# Mutational analysis of a nanobody against elongation factor 1-beta

The target is elongation factor 1-beta from *Methanoregula boonei*, a nucleotide exchange factor in protein synthesis.

Target sequence: MGSVVAILRVMPESPDIDLEKLKKALKDALPGIKDIQEEPIGFGLKALKLAAIVNDAGGETDALEGKLNAVPGVERAEIIEVTLN

The site combines strand residues, including R9, M11, I41, L45, E75, R76 and E78, with two loops, E13–D16 and F43–G44. The binder is a 125-residue nanobody.

Starting sequence: DVQLVESGGGLVQPGGSLRLSCAASGFALSSGSVGWFRQAPGKEREFIGAIDGTYGDTYYAISERGRFTISRDNSKNTLYLQMNSLRPEDTAVYYCAADLEVPDSSGRLVVRRYWGQGTLVTVSS

Structure prediction before any mutation:
């Protein structure tokens, strides 16, 4: 029983979203976030690639997408990789 | 030769639906980010939505959620914009656009935006 590293991709709702405010809201929603990188995806929009350390007990990895999808300004959040820590 | 050609615009009644097409040539739609913009008279061109070239995900401007759907058919190299519940405020020239990596004069890859000529949509009774 240990922690896992989850890599997530977060798509902002539009190019007009303030990415610094969005990063702060994501960190507040998921305190395990250790790194956020911006990835350009065209038309002035950037995706956010997150690395988070989370406990893998009790289905916490299953709830990650739901927590982040509820953050204002998020179009879609999805886990793209999970590894043991 | 990169080319984008919009079609399907026209006159439609309020509450109606219209599907726009954007035929691409000179590149594969799957190789870049592709999307739709519109420009109403006297306004700046505004983003509607796009399919990103990195992950293939679709996203929309907040104001257009729920009424407009973007899709593509890679076998026909065509991007679509389905518009429902149209209002007079949707009257605009609609543009297809692509952000592609292309070499500059030194051979270095840069992102360049390509535009279609636009297709006019008029929503009026």
């Amino acid at each position: 029983m240990g922690s896992v590293v989850a890599i997530l991709r977060v798509m902002p709702e539009s190019p007009d979203i303030d990415l610094e405010k969005l990063k702060k809201a994501l960190k507040d929603a998921l305190p395990g976030i250790k790194d956020i990188q911006e990835e350009p995806i065209g038309f002035g929009l950037k995706a956010l690639k997150l690395a988070a350390i989370v406990n893998d007990a009790g289905g916490e990895t299953d709830a990650l997408e739901g927590k982040l999808n509820a953050v204002p300004g998020v179009e879609r959040a999805e886990i793209i990789e999970v590894t043991l820590n | 030769d990169v080319q984008l050609v919009e079609s399907g615009g026209g006159l439609v009644q309020p509450g109606g639906s219209l599907r726009l097409s954007c035929a691409a040539s000179g590149f594969a739609l799957s190789s870049g980010s592709v999307g739709w913009f519109r420009q109403a008279p006297g306004k700046e061109r505004e983003f509607i939505g796009a399919i990103d070239g990195t992950y293939g995900d679709t996203y929309y401007a907040i104001s257009e959620r729920g009424r407009f759907t973007i899709s593509r058919d890679n076998s026909k190299n065509t991007l679509y914009l389905q518009m429902n519940s149209l209002r007079p405020e949707d009257t605009a020239v609609y543009y297809c656009a692509a952000d592609l990596e292309v070499p500059d004069s030194s051979g270095r890859l840069v992102v360049r935006r390509y535009w279609g000529q636009g297709t006019l949509v008029t929503v009026s009774s």

Residues are numbered sequentially along each chain, without an antibody numbering scheme. All structures and binding effects described here are computed, and none has been measured. Each variant is built on the best design so far, the current lead, and compared with it. Mutations always refer to the binder.

## 1. A97→F

With A97→F in CDR3, predicted affinity falls. Neither the starting design nor this variant can be placed reliably on the target, so contacts cannot explain why the larger side chain fares worse. The starting design remains the current lead.

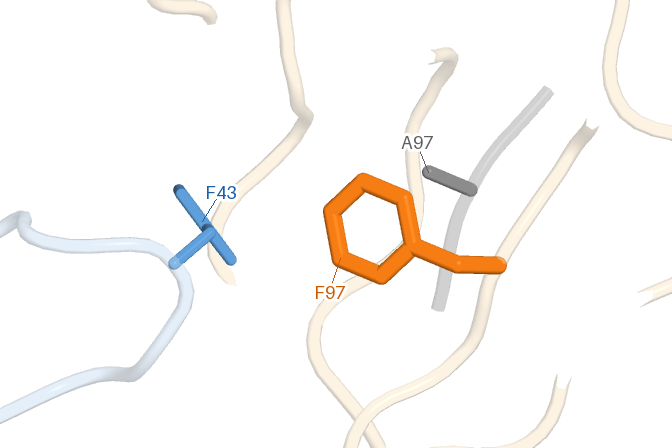
Close-up of A97→F near target F43, with the old side chain in gray, the new one in orange and the target in blue. These views use one predicted model apiece and draw its polar contacts as dashes; the description keeps to bonds found in a majority of the models.

## 2. G53→P/D99→E

Predicted affinity rises with G53→P/D99→E. The binder now has a credible pose, in which CDR3 residue E99 lies against target G42 and F43 and hydrogen-bonds to the F43 backbone. Glutamate's extra methylene may supply the necessary reach. P53 makes no consistent contact, although proline could stiffen CDR2. Their contributions cannot be separated, and both are carried forward.

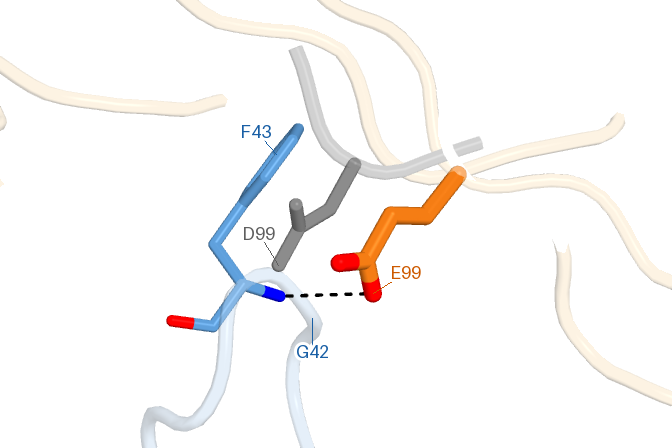
D99→E beside target G42 and F43.

## 3. A98→Y/R113→L

The CDR3 pair A98→Y/R113→L leaves predicted affinity about the same. Position 98 only grazes target F43 either way. Leucine at 113 rests against that ring as arginine did, suggesting that this contact depends on aliphatic surface more than charge. Binder Y59 trades target I41 for contacts along P12–S14, while binder F47 loses target F43. Neither mutation is kept.

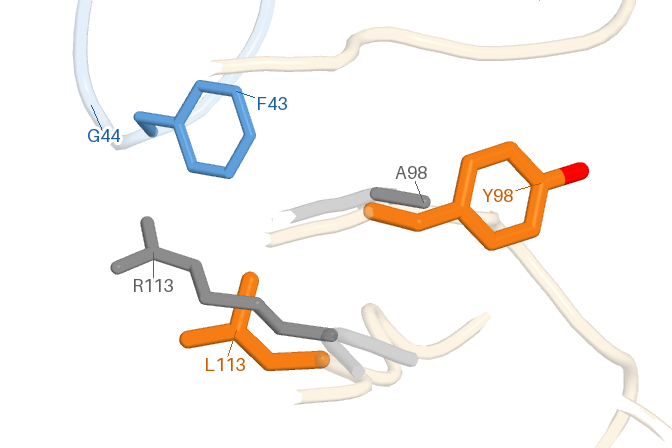
R113→L and A98→Y with target F43 and G44.

## 4. D52→E/A98→W

D52→E/A98→W raises predicted affinity. In CDR2, D52 formed a salt bridge with target R9, whereas the longer E52 meets the hydrophobic target residues M11 and I41 in a shifted pose. Binder T54 gains target R9, and binder Y55 exchanges target I80 for M11 and R76. Binder D57 loses its own bridge to R9 but escapes the like charge of target E78.

Better packing may outweigh the lost ion pairs, though W98, still marginal to target F43, could contribute indirectly. This variant becomes the current lead.

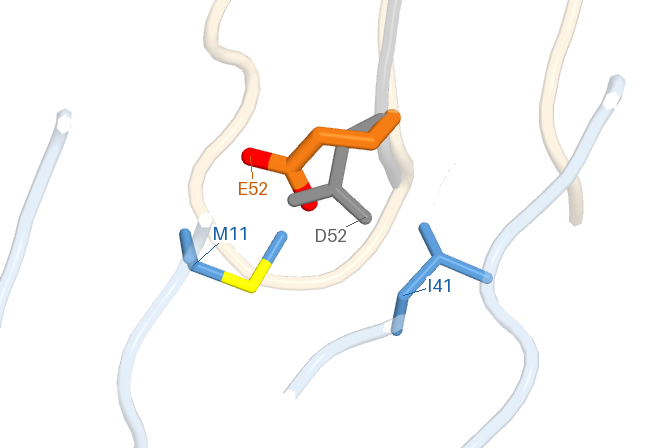
D52→E with target M11 and I41, the old binder overlaid on the new pose.

## 5. G35→F/Y55→Q

Predicted affinity falls sharply with G35→F/Y55→Q, and no reliable pose remains. In the current lead, Y55 of CDR2 hydrogen-bonds to target R9 and E78 and also lies against M11 and R76. Glutamine can form hydrogen bonds but lacks the broad aromatic face. In CDR1, G35 skims target F43, so phenylalanine there might crowd the interface. Either mutation could be responsible, and both are discarded.

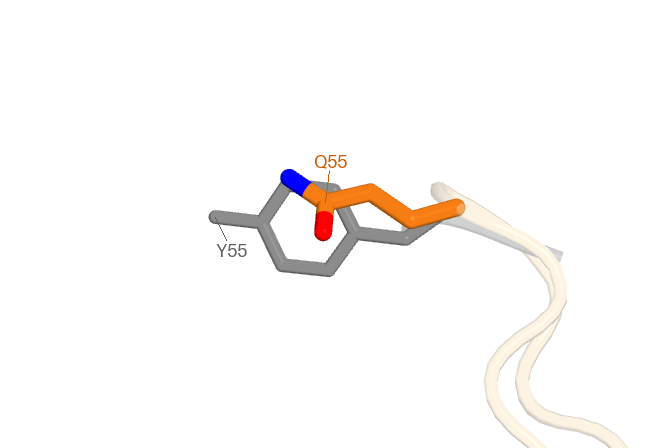
Y55→Q, with the old binder overlaid on the new pose and no target residue near enough to draw.

## 6. G32→A

G32→A in CDR1 lowers predicted affinity. Neither residue contacts the target consistently, yet CDR2 contacts change. Binder E52 and Y55 lose target M11, and binder T54 loses target R9. The gains, including salt bridges from binder E52 and R65 to target R9 and E75 respectively, apparently do not compensate. Glycine, which is retained, may permit a loop conformation that alanine disfavors.

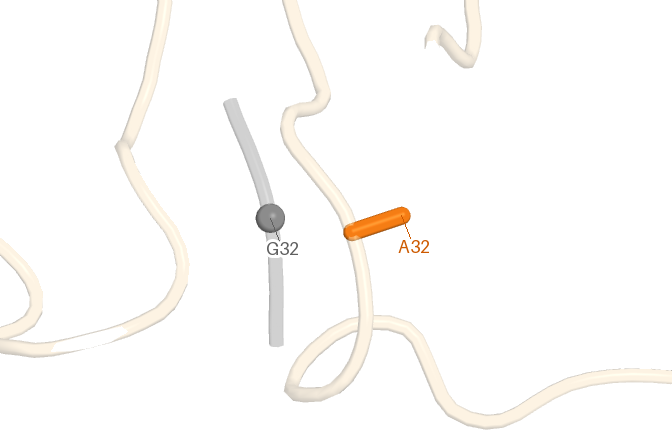
G32→A, with no target residue near enough to draw.

## 7. A28→T/T54→I

With A28→T/T54→I, predicted affinity rises. Position 28 in CDR1 has no lasting target contact before or after. In CDR2, isoleucine keeps threonine's contact with target R9, and its larger nonpolar surface may better suit the arginine's aliphatic stem. The pair does not isolate that effect, and both mutations join the current lead.

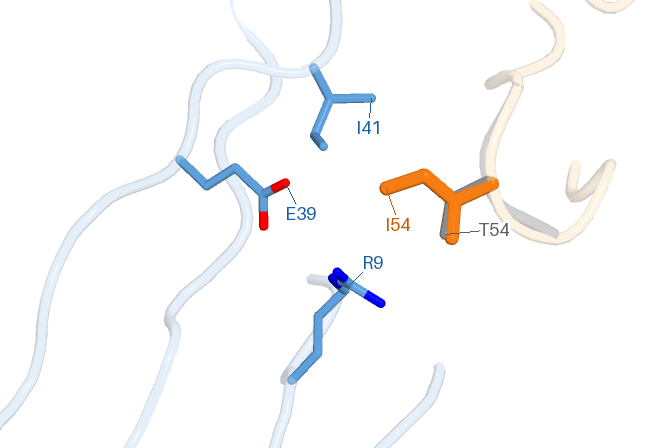
T54→I with target R9, E39 and I41.

## 8. E52→D/P103→R

E52→D/P103→R produces a large fall in predicted affinity. The shorter D52 keeps target I41 and forms a salt bridge with R9, but gives up M11. As the pose shifts, binder I54 loses target R9, binder Y55 loses its hydrogen bond to it, and binder F47 moves from target F43 to L45. The new ion pair seems a poor trade, although R103 in CDR3, without a stable contact, may act indirectly. The current lead stands.

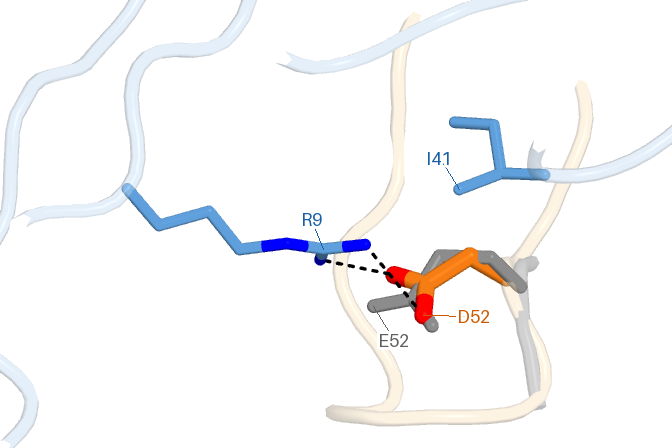
E52→D with target R9 and I41, the old binder overlaid on the new pose.

## 9. Y59→L/E101→Y

Predicted affinity falls with Y59→L/E101→Y. Y59 in CDR2 rests against target P15 and L45 and hydrogen-bonds to the G42 backbone. Leucine, which has no hydroxyl, keeps L45 and meets E75 but loses the other two. In CDR3, Y101 contacts target P40 and I41, where glutamate only brushed P40. The loss at 59 plausibly outweighs that gain, and neither mutation is retained.

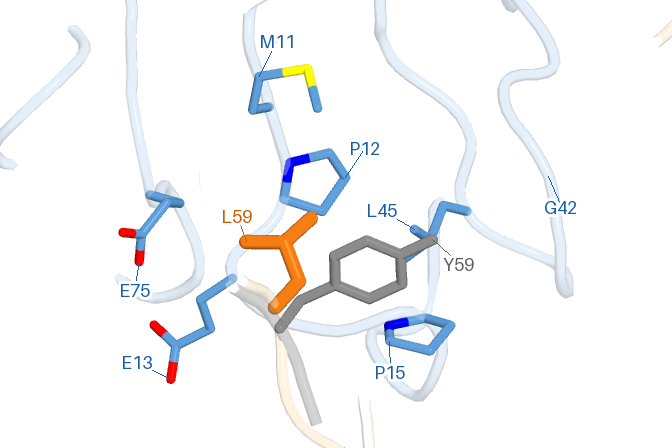
Y59→L among target M11, P12, E13, P15, G42, L45 and E75.

## 10. I54→T/W98→A

The double reversion I54→T/W98→A lowers predicted affinity. Threonine only grazes target R9 and I41, whereas isoleucine sat against R9, and binder Y55 loses its hydrogen bond to target E78. Position 98 stays peripheral to target F43, so any benefit from tryptophan may lie in supporting the binder's loops. Either reversion could matter, and I54 and W98 both stay.

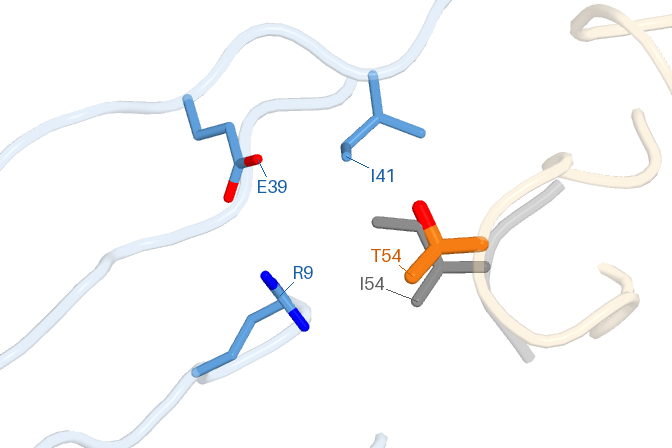
I54→T with target R9, E39 and I41.

## 11. Y59→L/W98→Y

With Y59→L/W98→Y, predicted affinity falls steeply. The pose shifts, and L59 meets target M11 and I41 instead of P15, L45 and the G42 backbone. Binder E52 exchanges target M11 for a salt bridge with R9, which loses its contact with binder I54 and its hydrogen bond to binder Y55. Y98, like tryptophan, hardly reaches target F43. Both L59 variants therefore fare worse, implicating the lost tyrosine without isolating it. The current lead is unchanged.

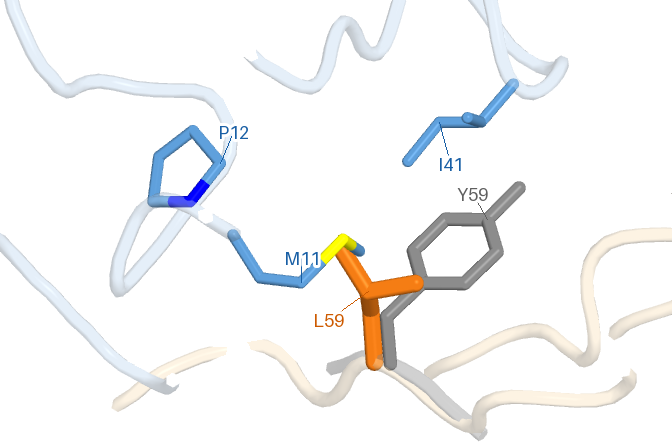
Y59→L with target M11, P12 and I41, the old binder overlaid on the new pose.

## 12. V111→T

V111→T in CDR3 raises predicted affinity. Neither side chain engages the target consistently, so the contacts do not explain the gain. Threonine is similar in shape to valine but more polar, which might suit the loop's surroundings. The mutation is carried forward.

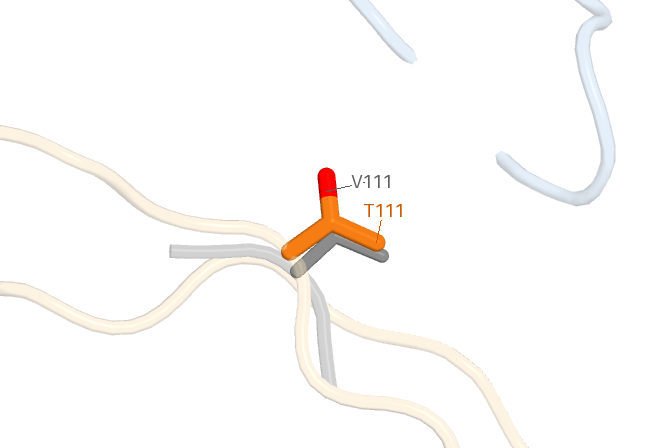
V111→T, with no target residue close enough to show.

## 13. S33→T

Predicted affinity is essentially unchanged by S33→T in CDR1. Both residues hydrogen-bond to the backbone of target I41 and touch F43, consistent with their shared hydroxyl filling the same role. Threonine adds contact with target G42, while binder E101 loses target P40. The current lead keeps serine.

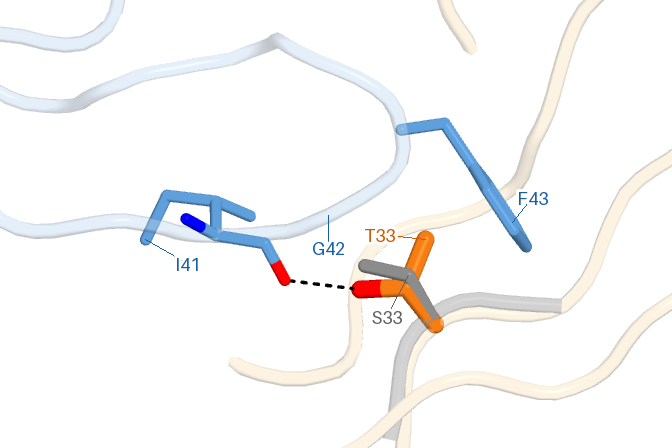
S33→T beside target I41, G42 and F43.

## 14. V34→I/E101→Y

After V34→I/E101→Y, predicted affinity holds roughly steady. Position 34 in CDR1 remains at the fringe of target F43. Y101 keeps target P40 and adds I41, and binder Y60 gains a backbone hydrogen bond to target S14, without evident net benefit. Tolerance of Y101 here further suggests that L59 was the liability in variant 9. Neither mutation is adopted.

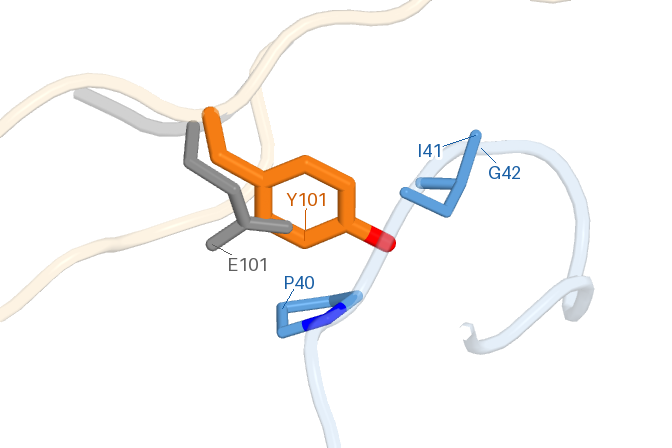
E101→Y beside target P40, I41 and G42.

## The final design and what the target favors

The best design is variant 12, which carries A28→T/D52→E/G53→P/T54→I/A98→W/D99→E/V111→T. Its predicted affinity is far above that of the starting design, and its interface is modelled with confidence.

Final sequence: DVQLVESGGGLVQPGGSLRLSCAASGFTLSSGSVGWFRQAPGKEREFIGAIEPIYGDTYYAISERGRFTISRDNSKNTLYLQMNSLRPEDTAVYYCAWELEVPDSSGRLVTRRYWGQGTLVTVSS

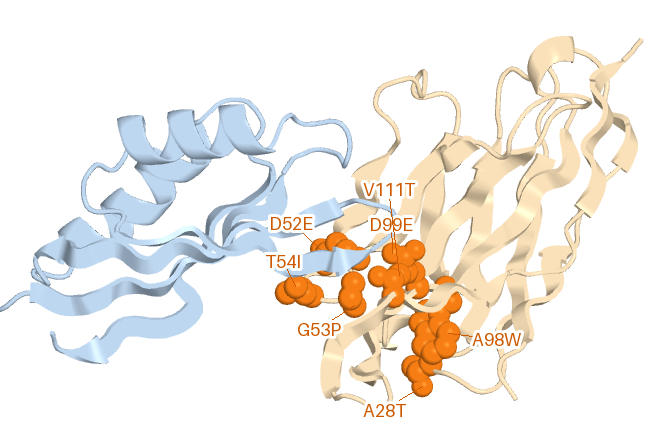
The final complex, with the target in pale blue, the binder in pale orange and side chains that differ from the start as orange spheres.

The predictions favor a binder that surrounds target F43 with nonpolar surface. Here that comes from framework aromatics F37 and F47, small residues S33, A50 and A97, and the long side chains of E99 and R113. Hydrogen bonds secure the target backbone at I41, G42 and F43 through, respectively, a small hydroxyl residue at binder position 33, tyrosine at 59 and glutamate at 99.

On the neighboring strands, the models favor binder glutamate 52 against target M11, isoleucine 54 against target R9, and tyrosine 55 hydrogen-bonded to target R9 and E78. Binder D57 adds a salt bridge to target R76. Away from the main contacts, glycine at 32 and threonine at 111 are preferred, while the support for W98 comes only from paired mutations.

The predictions argue against phenylalanine at 97 and, less conclusively, against bulk at 35 or replacing either tyrosine at 55 and 59. They also disfavor arrangements in which binder position 52 forms a salt bridge with target R9 at the expense of packing against M11.